Nanobody substitutions against a Brevundimonas head-tail joining protein

A phenylalanine on a beta strand, with two glutamates nearby, marks the nanobody's site on this putative head-tail joining protein from Brevundimonas. All structures and outcomes here are computed, and no statement about binding has been tested by experiment.

The target, possibly one domain of the full protein: MRLGRLDTFIEIVRNGEIGRDEFNTPIYGEAVVVEAMAERVQQSGREYLAADGVQASRRIVFRTHRQPDIRLTDHVRMDGALLNIREVRPVGRLHMELHTEGAAS

The starting nanobody: EVQLQASGGGLVQPGGSLRLSCAASGIISSILATSWYRQAPGKQREVVATITRLGAIFYQDSVEGRFTISRDMAKNTVYLQMNSLKPEDTAVYFCNAKARLGGTVDYWGQGTQVTVSS

Numbering runs sequentially along each chain and follows no antibody scheme. At the start, binder L32, A33 and K98 lie against that phenylalanine, target F9. Binder T52, R53 and L54 in CDR2 gather around target E35, while R100 in CDR3 forms a salt bridge with target E11. Each variant is made from, and compared with, the best design so far, called the baseline. Substitutions are always in the binder.

The first variant combines A33->S and L54->H. A33 rests against target F9, and L54 lies along target E35 and hydrogen-bonds to it through the backbone. The variant ranks far worse, with no reliable placement on the target. Both substitutions make a nonpolar contact more polar, which may be costly, but their effects cannot be separated.

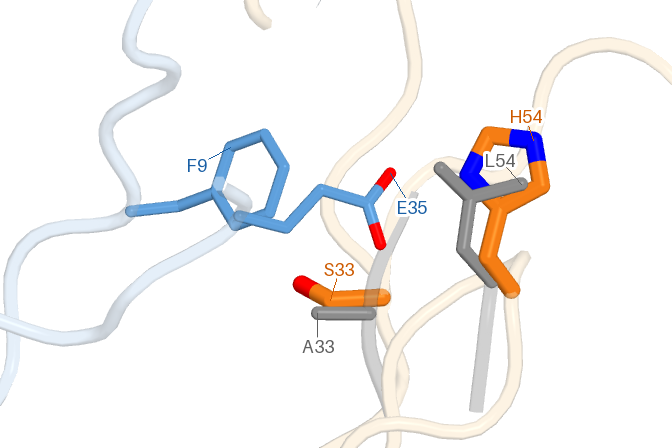
L54->H and A33->S are shown with target F9 and E35, with old side chains in gray, new ones in orange and target residues in blue. These views use one predicted model apiece and draw its polar contacts as dashes; a bond that most other predictions lack is treated as absent in the text.

L54->R is paired with T104->I, replacing the leucine beside target E35 and a CDR3 threonine that touches target D79. This is expected to reduce affinity greatly, and the model finds no convincing complex. Arginine might seem a natural partner for E35, but binder R53 already fills that role. Isoleucine also removes a hydroxyl near an acidic residue, so either change could be responsible.

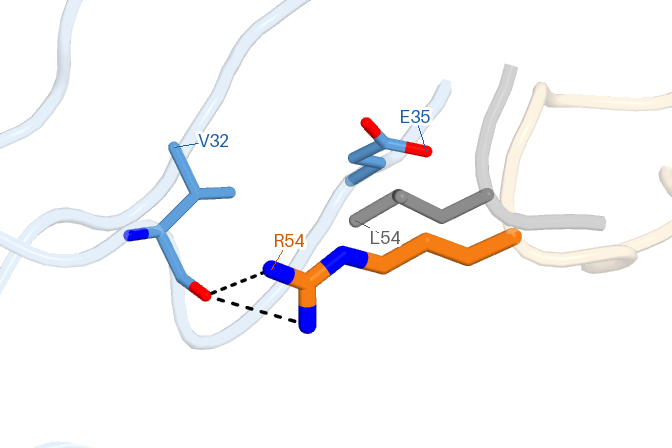
L54->R is shown with target V32 and E35.

T52->Y replaces a small CDR2 residue that touches target F9 and E35 and hydrogen-bonds to the latter. The modelled interaction gets much weaker, leaving the binding mode uncertain. Tyrosine keeps a hydroxyl but holds it much farther out, on a ring that probably does not fit between those residues.

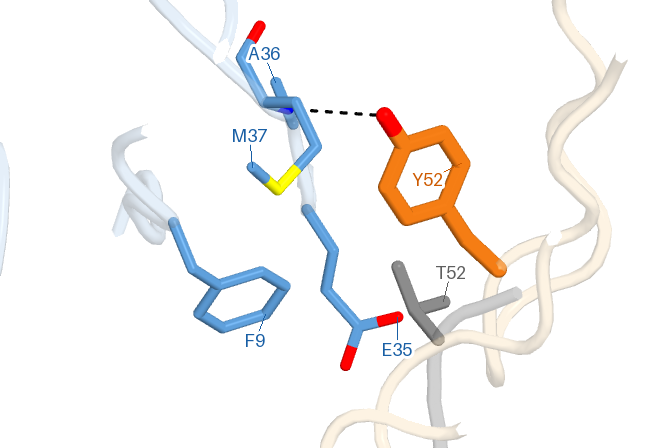
T52->Y is shown with target F9, E35, A36 and M37.

T52->R puts a positive charge in place of the same threonine between target F9 and E35. It ranks far worse and yields no dependable pose. Two chemically different large residues have now had the same effect, which suggests that space is limited here, even for a charge that complements E35.

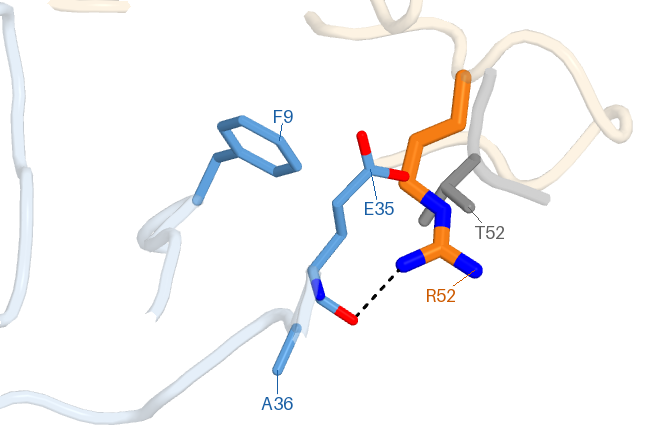
T52->R is shown with target F9, E35 and A36.

S35->I changes a CDR1 serine that has no consistent contact with the target. The variant is expected to be a much weaker binder, and its position on the target is unresolved. No lost contact explains this, although a branched side chain could crowd the neighboring binder residues that form the interface.

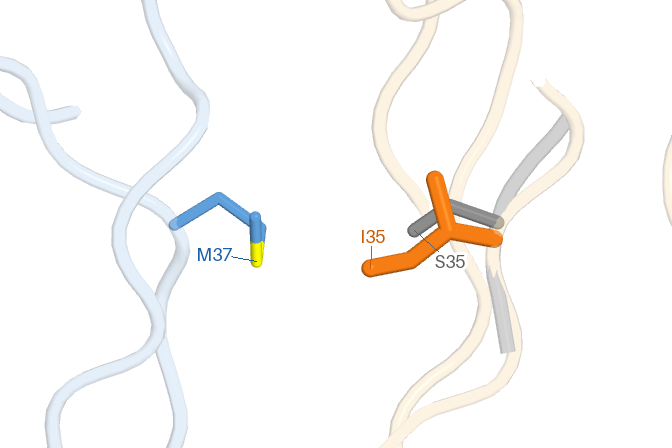
S35->I is shown with target M37.

G102->N adds a side chain to a CDR3 glycine that only grazes target G80. The ranking is essentially unchanged, and the baseline is retained. The asparagine makes no lasting contact, so it probably lies outside the working interface.

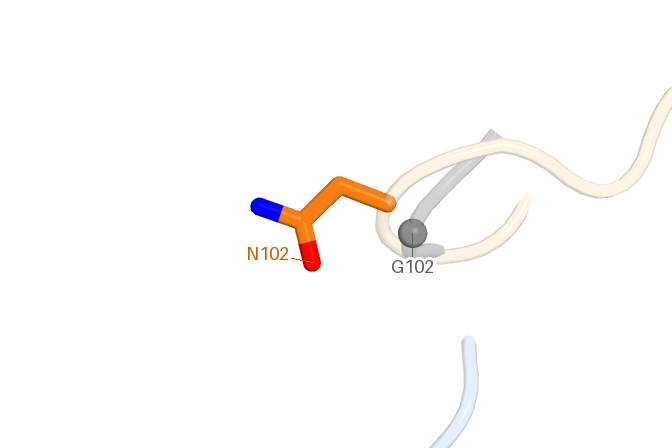
G102->N is shown, with no target residue close enough to be drawn.

A56->D replaces a CDR2 alanine at the fringe of target E35. Predicted affinity falls sharply, and no trustworthy complex emerges. The likely reason is repulsion, since the substitution brings a carboxylate close to the glutamate on which CDR2 is centered.

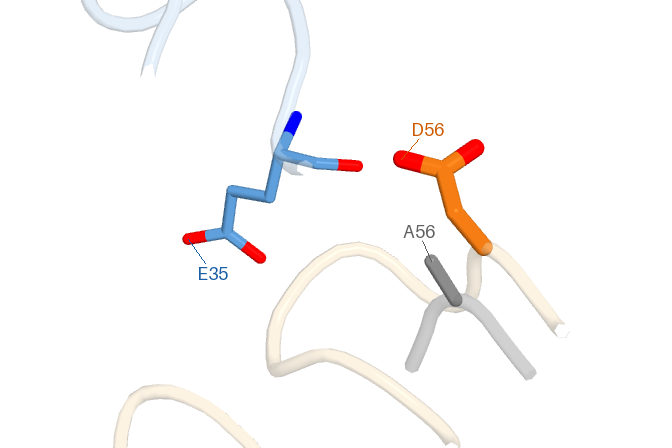
A56->D is shown with target E35.

L32->I swaps the CDR1 leucine lying against target F9 for its isomer. It ranks far worse, with no well-defined docking. Size and hydrophobicity are preserved, so shape is the probable cause: isoleucine branches closer to the backbone and may meet the ring poorly or shift the loop.

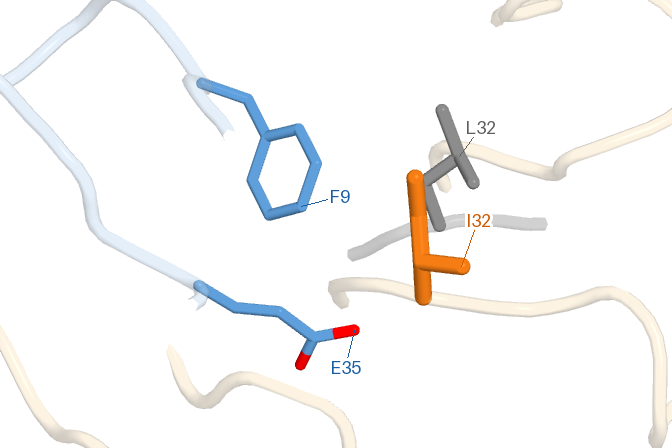
L32->I is shown with target F9 and E35.

F58->D comes with T104->L. F58 covers target A36 and M37, and T104 sits against target D79. The modelled interaction becomes much weaker, and the pose is no longer credible. Replacing an aromatic ring with a charge over a nonpolar patch is a plausible cause, but the leucine may contribute too.

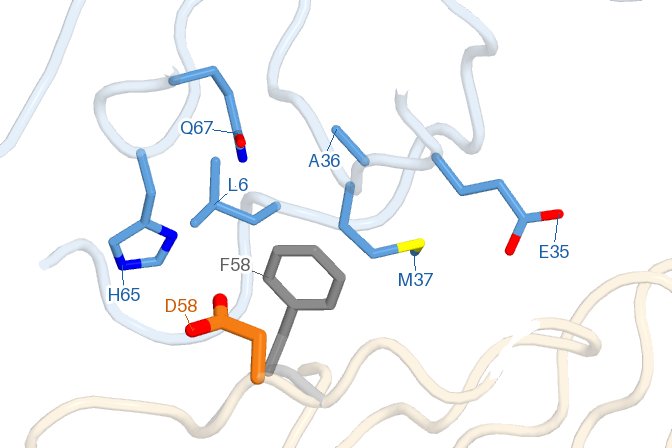
F58->D is shown with target L6, E35, A36, M37, H65 and Q67, with the variant laid onto the baseline's pose.

Y59->D changes a CDR2 tyrosine with no persistent target contact. It is expected to enhance affinity and becomes the baseline. D59 only brushes target L6 and H65, while framework V47 gains a contact with target R5. These light contacts explain little, though a negative charge may suit the target's arginine-rich N-terminal segment.

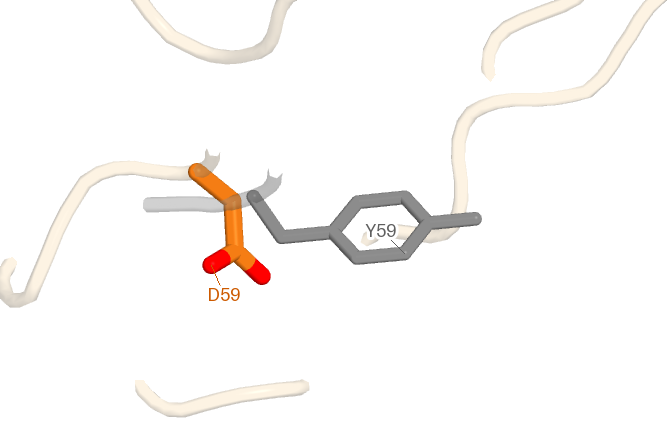
Y59->D is shown, with no target residue close enough to be drawn.

T104->Y replaces the threonine that, in this baseline, makes a backbone hydrogen bond to target D79. The variant ranks better and is carried forward. Y104 keeps that bond, lies against target F9, E11, M78 and D79, and hydrogen-bonds to E11 and the backbone of R77. Tyrosine seems well suited to this mixed surface, with a ring for the nonpolar parts and a hydroxyl for the polar groups.

Contacts shift elsewhere too. Binder R53 settles against target E35, Q60 bonds to the backbone of target L6, and D61 meets target R2. Binder Y37, V47 and T52 lose their packing against target D7, R5 and F9, respectively.

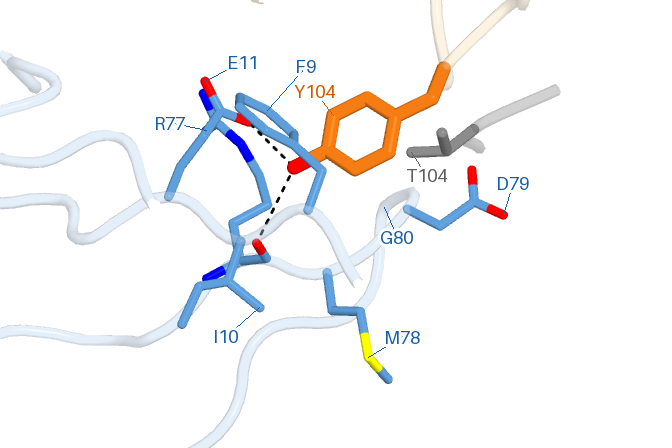
T104->Y is shown with target F9, I10, E11, R77, M78, D79 and G80.

L32->M and Y104->R together alter two residues that touch target F9, including the tyrosine that extends to E11 and the R77 to D79 stretch. The result is expected to be a far weaker binder, and it cannot be placed with confidence. Arginine could pair with E11 or D79, but it gives up the ring and adds positive charge near target R77. Methionine may also fit F9 less well than leucine, so the cause remains open.

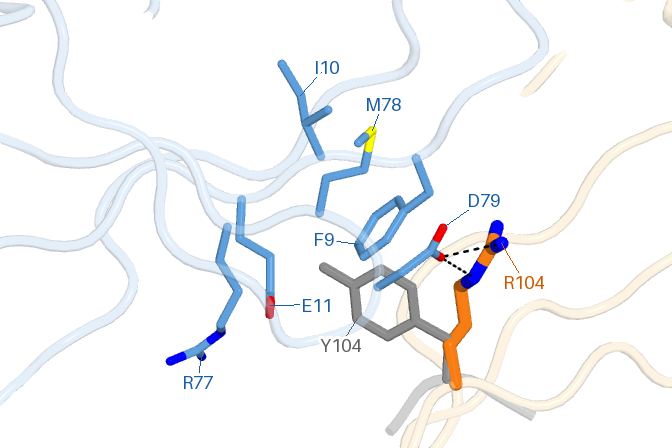
Y104->R is shown with target F9, I10, E11, R77, M78 and D79.

D59->N neutralizes the aspartate that lightly touches target L6 and H65. It ranks far worse. Asparagine keeps those faint contacts, but binder Q60 loses its bond to the L6 backbone and Y104 its packing against target E11. Because aspartate outranks both tyrosine and the similarly shaped asparagine, its charge probably matters, although the local contacts do not show how.

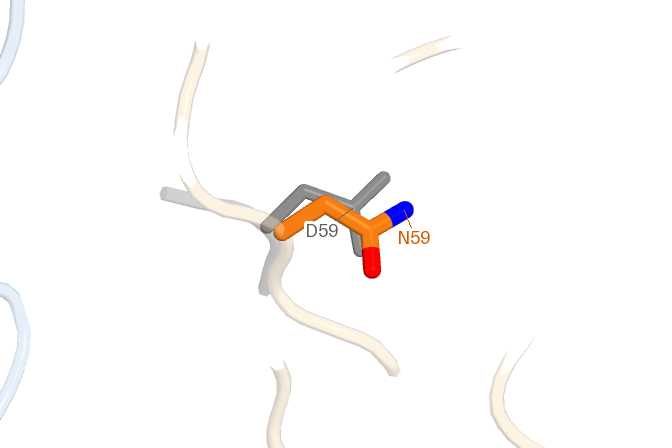
D59->N is shown, with no target residue close enough to be drawn.

L54->T, made alone, shortens the leucine that lies along target E35 and bonds to it through the backbone. This is expected to reduce affinity substantially. T54 hardly reaches E35, and across the interface Y104 loses its contact with target M78 and its hydrogen bonds to R77 and D79. Leucine's nonpolar bulk may help seat the whole nanobody, a reading consistent with the earlier histidine and arginine variants.

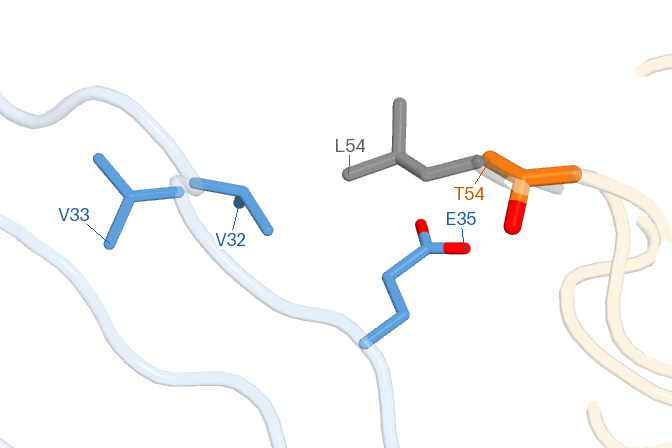
L54->T is shown with target V32, V33 and E35.

F58->Y adds a hydroxyl to the ring that now touches target L6, A36, M37 and H65. The modelled interaction gets stronger, and this becomes the baseline. Y58 hydrogen-bonds to the backbone of M37, keeps L6 and A36, and reaches M1 and L3 while leaving H65.

The contacts with the target's N-terminus also rearrange. Binder I57 and D59 form backbone-to-backbone bonds with target M1, and V47 moves from target D7 to L3. The bonds from binder Q60 and D61 to the backbones of target L6 and L3 disappear. The hydroxyl probably anchors the ring in a position that lets this segment lie along CDR2.

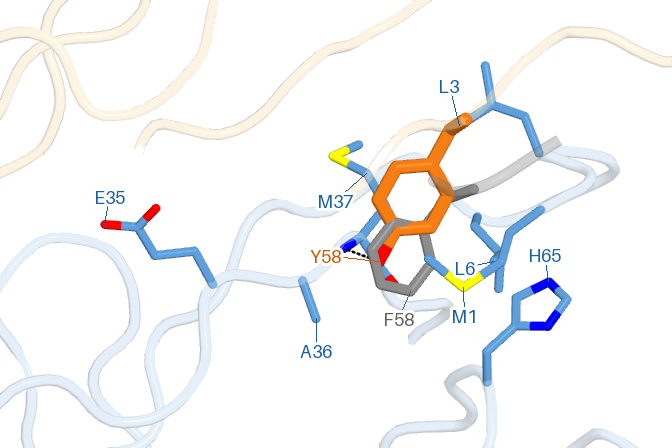
F58->Y is shown with target M1, L3, L6, E35, A36, M37 and H65.

Y58->V replaces the tyrosine that spans target M1, L3, L6, A36 and M37 and bonds to the M37 backbone. It ranks worse, so the tyrosine stays. Valine reaches only L6 and M37. Binder V47 returns from target L3 to D7, and L54 loses contact with target V32 and V34. Binder T52 and Q60 regain hydrogen bonds to target E35 and L6, but these apparently do not make up for the missing ring and hydroxyl.

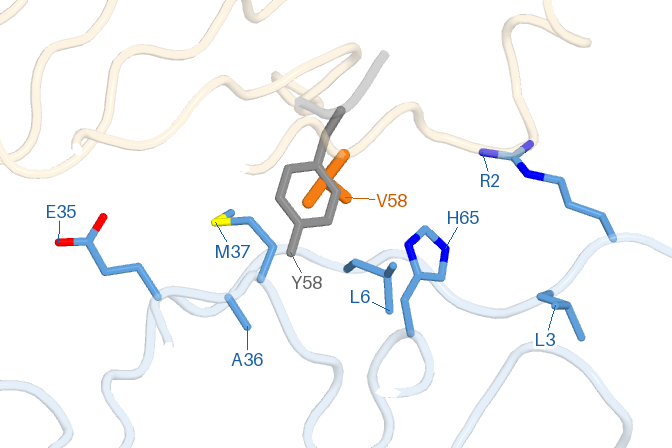
Y58->V is shown with target R2, L3, L6, E35, A36, M37 and H65.

T50->V and I57->F are made together in CDR2. T50 has no stable target contact in this baseline, and I57 bonds backbone to backbone with target M1. The pair is expected to enhance affinity and is kept. V50 nestles against target L3 and M37, while F57 preserves the backbone bond. Exchanging a hydroxyl for a methyl beside nonpolar residues is a plausible benefit, but neither substitution is tested alone, so the credit cannot be assigned.

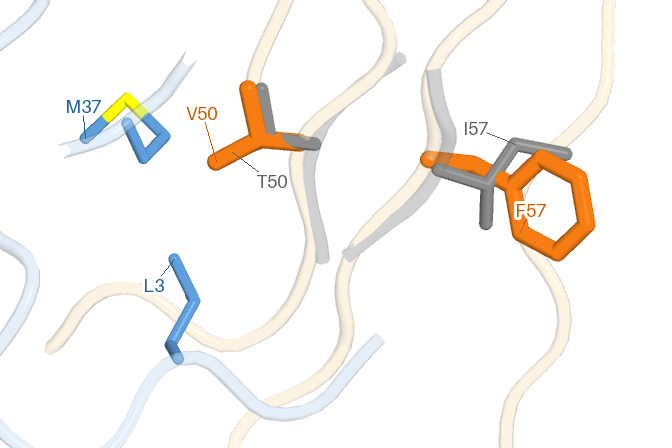
T50->V and I57->F are shown with target L3 and M37.

The best design overall carries T50->V, I57->F, F58->Y, Y59->D and T104->Y. It ranks far better than the start, and its interface is predicted with confidence.

Its sequence: EVQLQASGGGLVQPGGSLRLSCAASGIISSILATSWYRQAPGKQREVVAVITRLGAFYDQDSVEGRFTISRDMAKNTVYLQMNSLKPEDTAVYFCNAKARLGGYVDYWGQGTQVTVSS

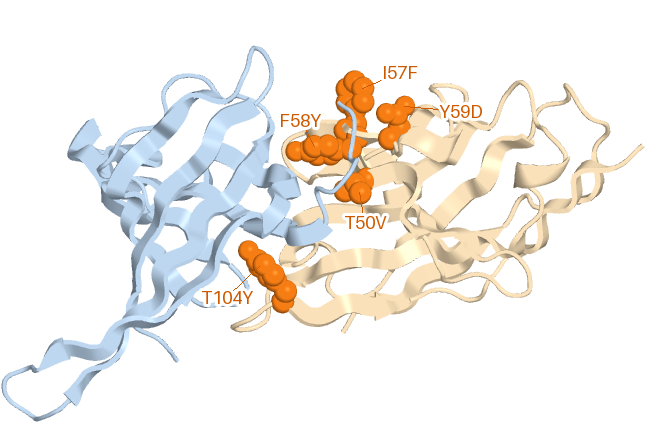
The final complex is shown with the target in pale blue, the binder in pale orange and the side chains that differ from the start as orange spheres.

The predictions favor a binder that covers target F9 and grips the strands on either side. Around F9, that means retaining binder L32, A33 and K98, with R100 paired to target E11 and a tyrosine at 104 bridging to the R77 to D79 stretch. At target E35, they favor a small residue at binder 52, the R53 salt bridge, and a leucine at 54 that also reaches target V32 and V34. Target L3 and M37 appear to suit a tyrosine at binder 58, with V50 and F57 supported only as a pair. Aspartate is preferred at 59, where it forms a salt bridge with target R2 and backbone bonds with M1 and L3 in the final model.

The predictions argue against bulky residues at binder 52, isoleucine at 32 or 35, a negative charge at 56, shortening L54, removing the ring at 58 and neutralizing D59. An unpaired charge or a poorly fitting shape appears costly at this site, even when the substitution looks conservative.